# Nanobody mutations against the helices and loop of AlpA

A tryptophan stands out on the last helix of our target, the prophage CP4-57 regulatory protein AlpA from Halomonas. Its broad ring shares that helix with small alanines and several polar and acidic residues. The binder is a nanobody (VHH).

Target sequence: MADPTRAATTGGNDTTAPEKQSASNAWHAWLSVKQLASRYGAHEATIWRWSREGRFVQPVKLAGNLTRWSLSDVESWEQAQREASA

Starting nanobody: ELQLVESGGGLVQAGGSLTVSCAASGFPFSVFGMGWSRQAPGKERELVAGINSGGRTTYADTVKGRFTISRDNAKNTLYLQMNSLKPEDTAMYYCARLTWNFDTGTWRAYYWGQGTQVTVSG

Computed backbone of the complex, before any changes:
């Protein structure tokens, strides 16, 4: 079975230093279902199912049909998964 | 940092009702499933009620229909309304943060507070 935290964003090297981590950039810390699917090596339908079943972070409806997951919430969830596996 | 503080326990007569609550802090409450476990003397701790991050609930057969779990994410508070209490409900009740184990397909309690005692007489 794959370790779900193994797919966490690694960033590789940080080849640029745009506005990535200032406090004012909190709005750029949203993940799409596509980004989460890539992050965990899963289908998008799997991400939707996990959230629908309450087994993963609940998405936020930001505007109209725009649905996103908070990166900080995802990271908290991932840390808890790692702690549970220890 | 992470804290789960239970309150509302006490002595109640059989057939009575009691609500226990849990104040959570130190983590993003709405992200996690939450639950109530209980442990009676000489018995293993058991999860009696759970509520996931989407608000769906589950109950142990021994409390189904009598207990109601709920959460208020704005207040970071978990509740357990216990009705039609029986002497066998006597236990220490623990608020628990739950994690879904994808390998086993089960909820697992990893953190819990100090508990609140519920004693049902009669």
């Amino acid at each position: 079975m794959a370790d779900p935290t193994r797919a966490a964003t690694t960033g590789g090297n940080d080849t640029t230093a745009p506005e990535k981590q200032s406090a004012s950039n909190a709005w750029h810390a949203w993940l799409s279902v596509k980004q989460l699917a890539s992050r965990y090596g899963a289908h998008e339908a799997t991400i939707w199912r996990w959230s629908r079943e309450g087994r993963f972070v609940q998405p936020v409806k930001l505007a109209g049909n725009l649905t996103r997951w908070s990166l900080s919430d995802v990271e908290s969830w991932e840390q808890a998964q790692r702690e549970a596996s220890a | 940092e992470l804290q789960l503080v239970e309150s509302g326990g006490g002595l109640v007569q059989a057939g009575g009702s009691l609500t226990v609550s849990c104040a959570a802090s130190g983590f993003p409450f709405s992200v996690f499933g939450m639950g109530w476990s209980r442990q009676a003397p000489g018995k293993e701790r058991e999860l009696v009620a759970g509520i996931n991050s989407g608000g769906r609930t589950t109950y142990a057969d021994t409390v189904k229909g009598r207990f109601t779990i709920s959460r208020d994410n704005a207040k970071n508070t978990l509740y357990l309304q216990m009705n039609s209490l029986k002497p066998e409900d006597t236990a220490m009740y623990y608020c628990a943060r739950l994690t879904w184990n994808f390998d086993t397909g089960t909820w697992r309690a990893y953190y819990w507070g100090q508990g609140t005692q519920v004693t049902v007489s009669g």

Every structure and binding effect here is a computational prediction, not a measurement. Each step tests one mutation on the reference, meaning the best design so far. Numbering is sequential along each chain and follows no antibody scheme.

## Hydrophobic residues in CDR1 and CDR3

For the V31->N variant, in CDR1, the predicted strength of binding shrinks. A small hydrophobic side chain becomes a polar amide, but neither this variant nor the starting design can be placed reliably on AlpA, so no contact explains the drop.

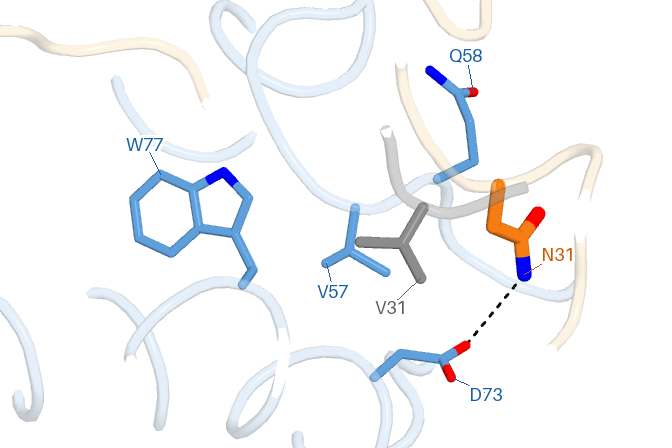
V31->N near target V57, Q58, D73 and W77, with the old side chain gray, the new one orange and target residues blue. Dashes in these pictures mark polar contacts in a single prediction; the text follows the consensus of the predictions, so the two can differ.

Under F32->I, next door, modelled binding is worse. Isoleucine keeps the hydrophobicity and gives up the flat ring. Size or shape may matter here, though with both placements uncertain that is only a guess.

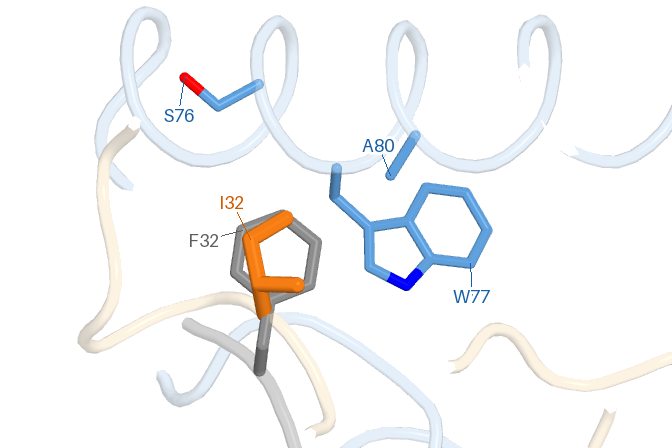
F32->I with target S76, W77 and A80.

W100->E, in CDR3: a worse predicted binder. A large indole gives way to a negative charge, and the complex remains too poorly defined to say which change hurts.

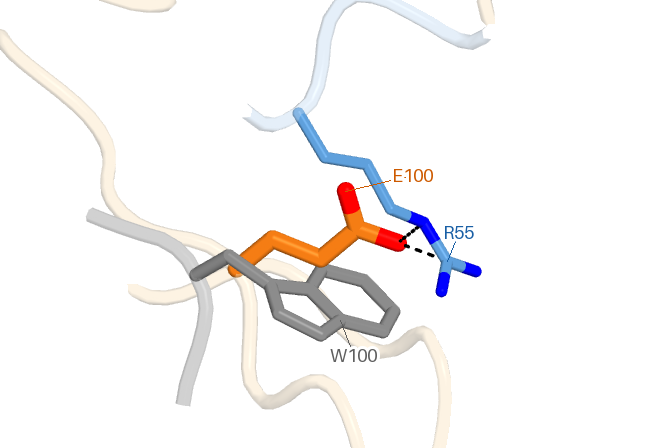
W100->E with target R55, the old binder laid onto the new pose.

The next step changes the same position by W100->S, and predicted binding is impaired. Again there are no trustworthy contacts. Since an acid and a small neutral residue both fall short, losing the ring is the likeliest shared cause.

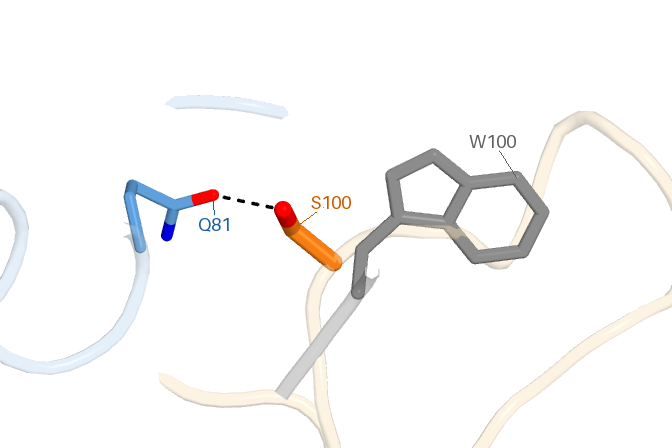
W100->S with target Q81, the old binder laid onto the new pose.

## The CDR2 loop

Once S53->A is in the sequence, affinity is expected to be lower. The mutation removes only a hydroxyl, which suggests a role for a polar group, but neither model is firm enough to show a partner.

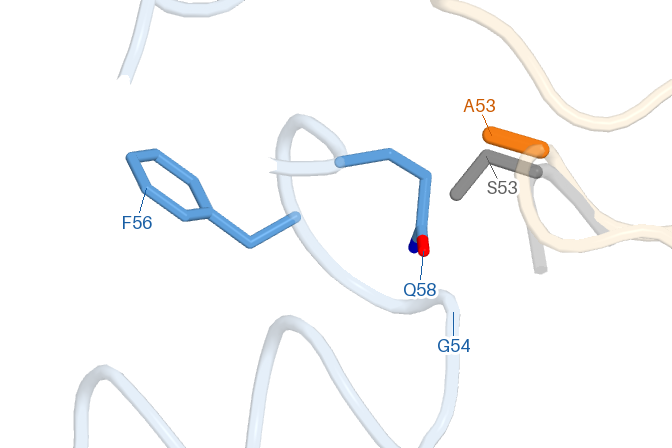
S53->A with target G54, F56 and Q58.

Against the reference, R56->Y is predicted to leave a poorer binder. A flexible cation becomes a neutral aromatic, and the unresolved interface offers no explanation. The starting design is still the reference.

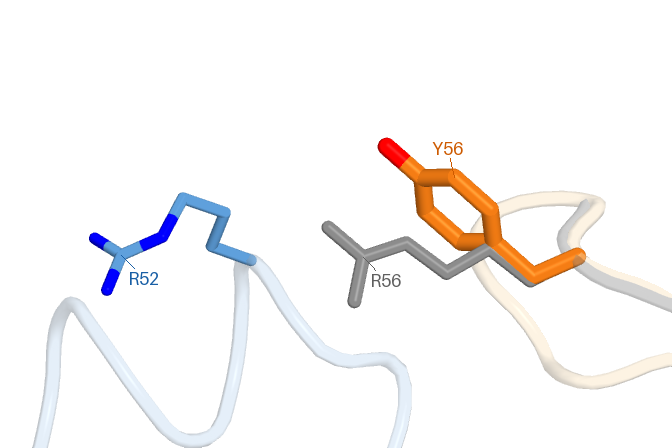
R56->Y with target R52, the old binder laid onto the new pose.

For the binder's G54->L variant, computed binding grows stronger. The nanobody now settles into a defined position, with L54 lying against target R52, E53, G54 and Q58, where a helix runs into a loop. Leucine presumably supplies a contact surface that glycine lacks, and it may also stiffen CDR2. This becomes the reference.

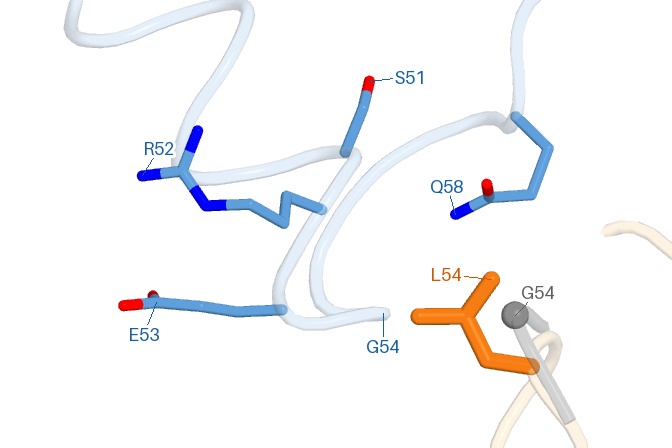
Binder G54->L with target S51, R52, E53, G54 and Q58.

## CDR3 against the target helices

Under F102->P, predicted binding is far worse. F102 rests against the target's tryptophans W50 and W77, whereas the proline variant has no dependable placement. Proline both removes the aromatic ring and constrains the backbone, and either could contribute.

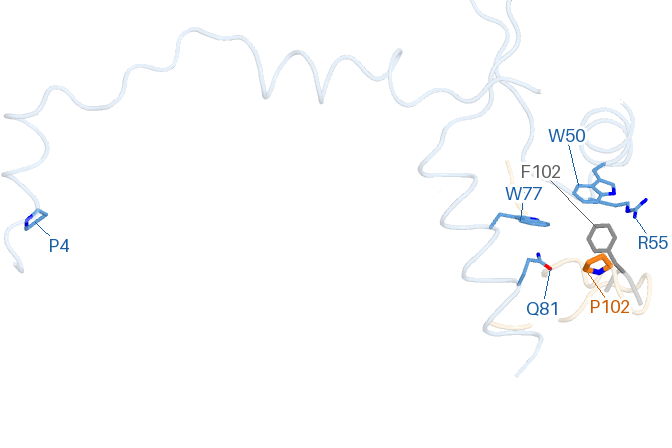
F102->P with target P4, W50, R55, W77 and Q81.

R97->F: a far worse binder in the model. R97 forms a salt bridge with target E83, and with phenylalanine the whole arrangement becomes uncertain. A neutral ring cannot balance that carboxylate, which is probably the problem.

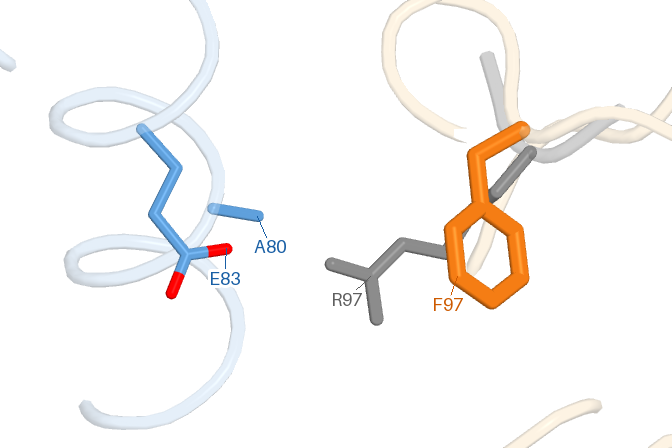
R97->F with target A80 and E83, the variant laid onto the earlier design's pose.

The binder is next changed by T99->V, and predicted binding is enhanced. T99 hydrogen bonds to target Q81 and touches A84, while V99 gives up that bond and sits against both A80 and A84. Valine has nearly the same shape with a methyl in place of the hydroxyl, which seems to suit these alanines better. V99 joins the reference.

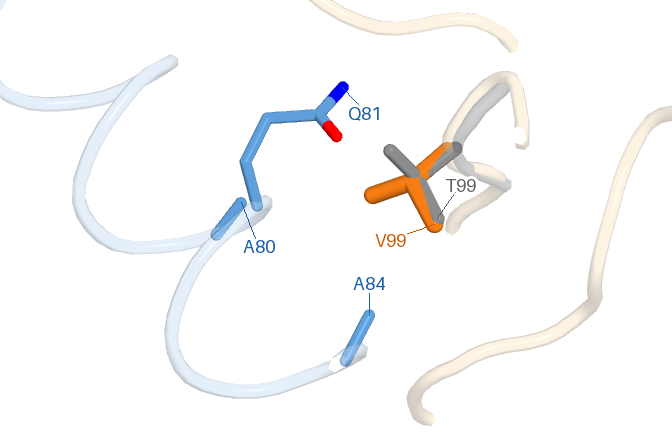
T99->V with target A80, Q81 and A84.

Once V99->A is in the sequence, expected affinity is much lower. Valine covers target A80 and A84, but with alanine the nanobody no longer docks convincingly. A lone methyl is probably too short to fill the space.

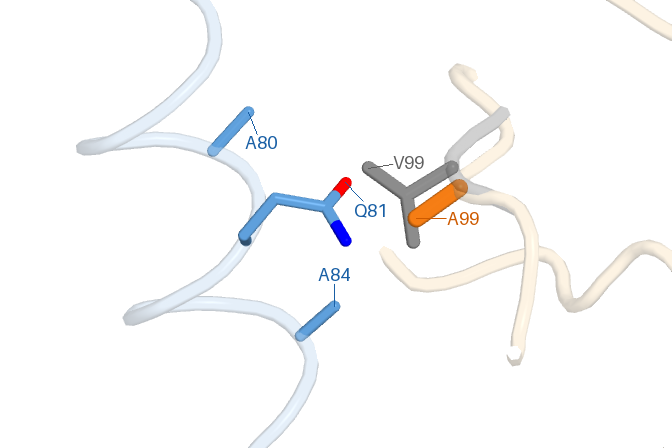
V99->A with target A80, Q81 and A84.

## Around the target loop and its neighbouring tryptophans

Against the reference, W107->L in CDR3 is predicted to leave a much poorer binder. W107 lies over target G54 and R55, and the leucine variant lacks a clear binding mode. A flat indole can cover exposed glycine backbone and an arginine side chain in a way that a smaller, branched group likely cannot.

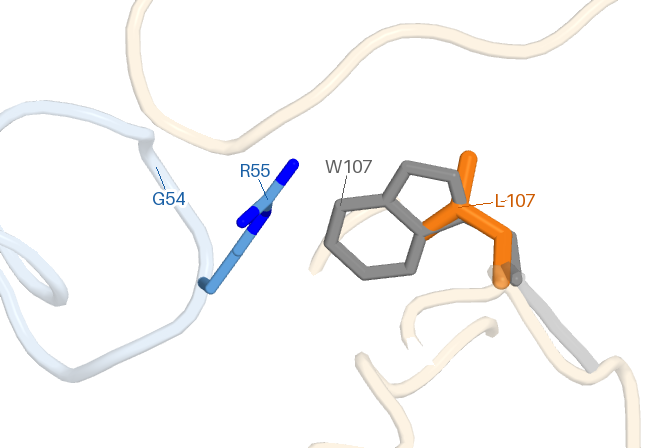
W107->L with target G54 and R55, the variant laid onto the earlier design's pose.

For the N52->T variant, in CDR2, modelled binding weakens. N52 hydrogen bonds to the backbone of target E53, whereas T52 only grazes target G54. Binder W107 also loses its contact with that glycine. Threonine's shorter reach may cost the bond and shift the surrounding fit.

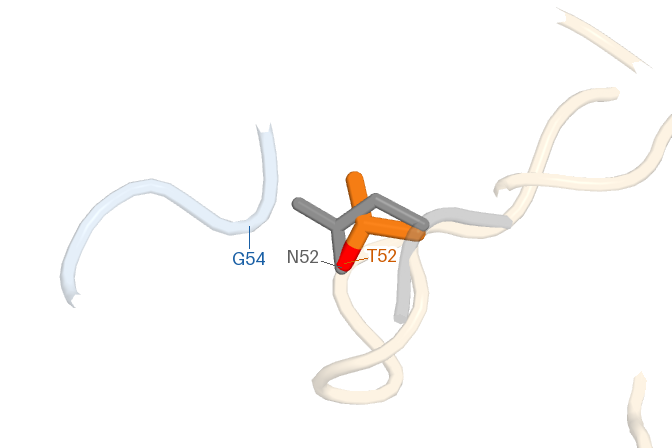
N52->T with target G54, the old binder laid onto the new pose.

Under F102->I, computed binding is far worse. The ring against target W50 and W77 is gone, and the variant cannot be positioned with confidence. Hydrophobicity alone appears insufficient beside these tryptophans.

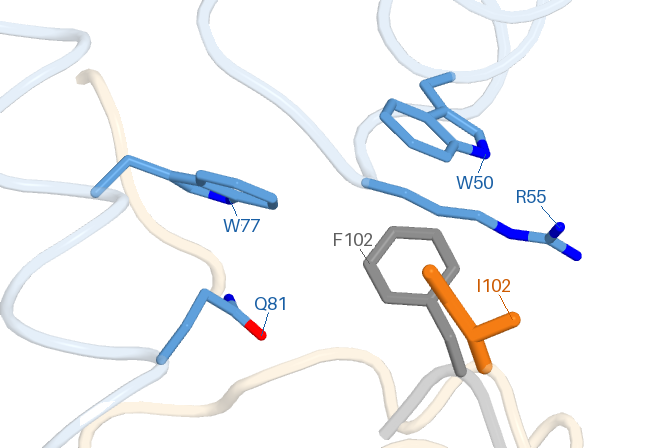
F102->I with target W50, R55, W77 and Q81.

S53->N, in CDR2: a far better predicted binder. Serine hydrogen bonds to target Q58. Asparagine keeps a bond to Q58, adds one to the backbone of target F56, and nestles against target G54 and Q58. Its longer side chain ends in both a donor and an acceptor, a plausible match for a loop with exposed backbone. That also fits the earlier drop with alanine, which offers neither. N53 is carried forward.

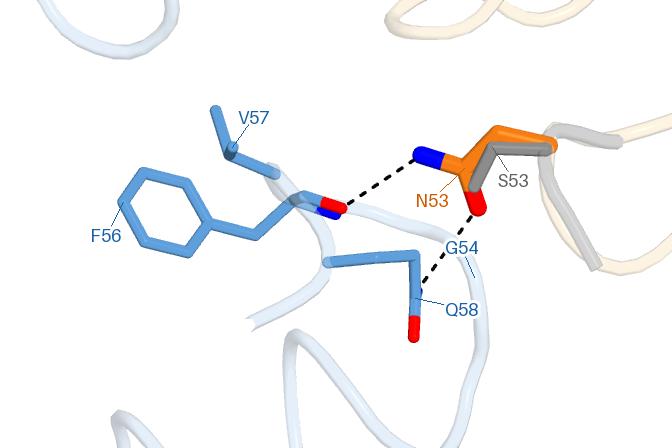
S53->N with target G54, F56, V57 and Q58.

## Along the C-terminal helix

The binder is changed by R97->D, and what follows is a large predicted impairment. The salt bridge to target E83 goes, along with any reliable placement. Aspartate could repel E83, but neutral phenylalanine also fares badly, so the common factor seems to be the missing long, positive side chain.

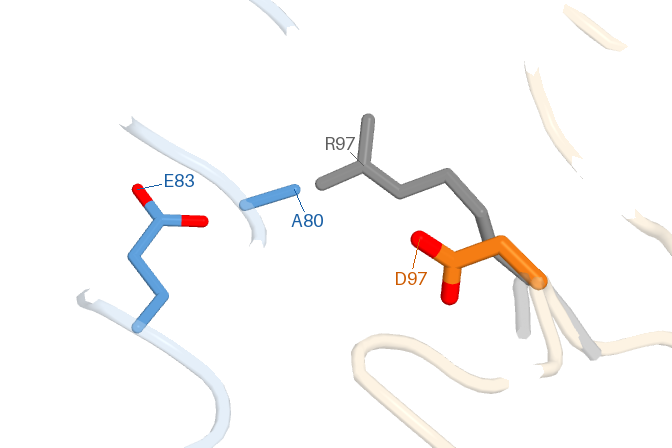
R97->D with target A80 and E83, the variant laid onto the earlier design's pose.

Once Y110->D is in CDR3, affinity is expected to be much lower. Y110 leans on target A80, E83 and A84 and hydrogen bonds to E83. D110 instead puts a negative charge beside that glutamate, and binder R97 loses its salt bridge. Binder D103 also ends up near another acid, target D3. Lost packing and charge repulsion probably act together.

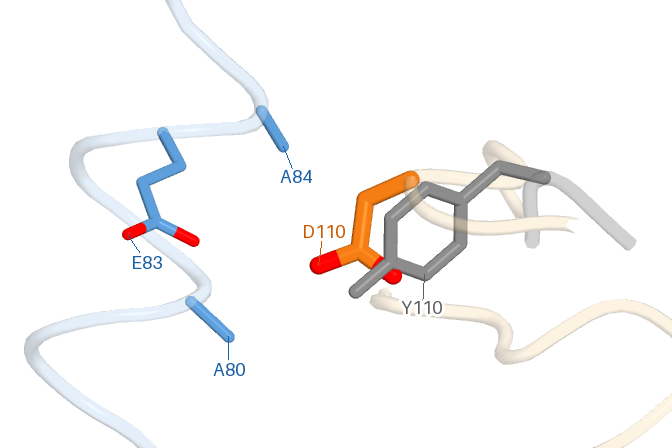
Y110->D with target A80, E83 and A84.

Against the reference, F102->G is predicted to give a poorer binder. Where phenylalanine meets target W50 and W77, glycine makes no lasting contact. The penalty is milder than with proline or isoleucine, but the reference now contains N53, so this does not show that glycine is the better substitute.

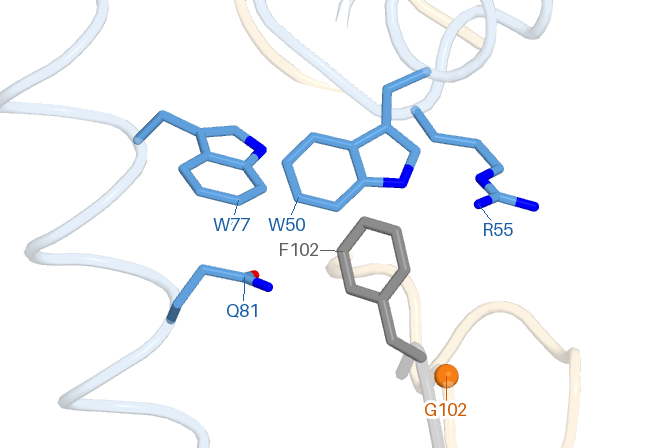
F102->G with target W50, R55, W77 and Q81.

For the V99->H variant, the predicted strength of binding shrinks. Histidine keeps valine's contact with target A84 but loses A80, and binder Y110 no longer rests against target E83. The larger, more polar ring seems to fit this spot poorly and disturb its neighbour. V99 stays.

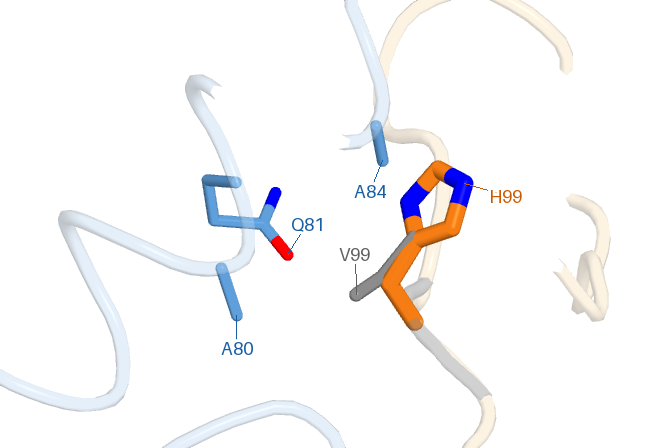
V99->H with target A80, Q81 and A84.

## The whole interface

The best design carries G54->L, T99->V and S53->N. It is predicted to bind far better than the start, with a confidently modelled interface.

Final nanobody: ELQLVESGGGLVQAGGSLTVSCAASGFPFSVFGMGWSRQAPGKERELVAGINNLGRTTYADTVKGRFTISRDNAKNTLYLQMNSLKPEDTAMYYCARLVWNFDTGTWRAYYWGQGTQVTVSG

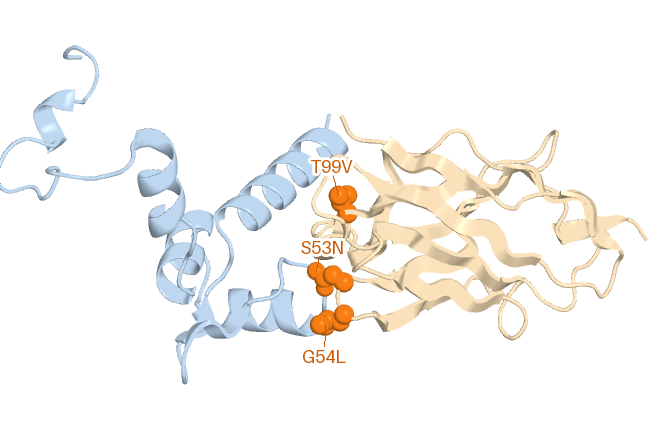
The final complex, with the target pale blue, the binder pale orange and the side chains that differ from the start as orange spheres.

On the target's helices, the predictions favor closely fitted nonpolar groups beside one charge pair. Binder position 102 wants an aromatic ring against target W50 and W77. Position 99 wants a valine-sized hydrophobe over target A80 and A84. Target E83 is best met by the positive charge of binder R97 and the ring and hydroxyl of Y110.

Around the target's loop, they favor amides at binder positions 52 and 53 to bond with exposed backbone, leucine at 54 to add contact surface, and tryptophan at 107 over target G54 and R55.

The final model also suggests why several early mutations lose ground. Binder V31 touches target D73, F32 spans target S76, W77 and A80, and W100 lies against target R55 while its backbone bonds to Q81. Binder R56 shows no contact, so the preference for it remains unexplained. Binder P28 meets target S76 and R108 bonds to the backbone of target A84, though neither position is tested.

The predictions argue against replacing the interface aromatics with smaller residues, placing an acid near target E83, and making binder position 99 smaller, bulkier or more polar than valine.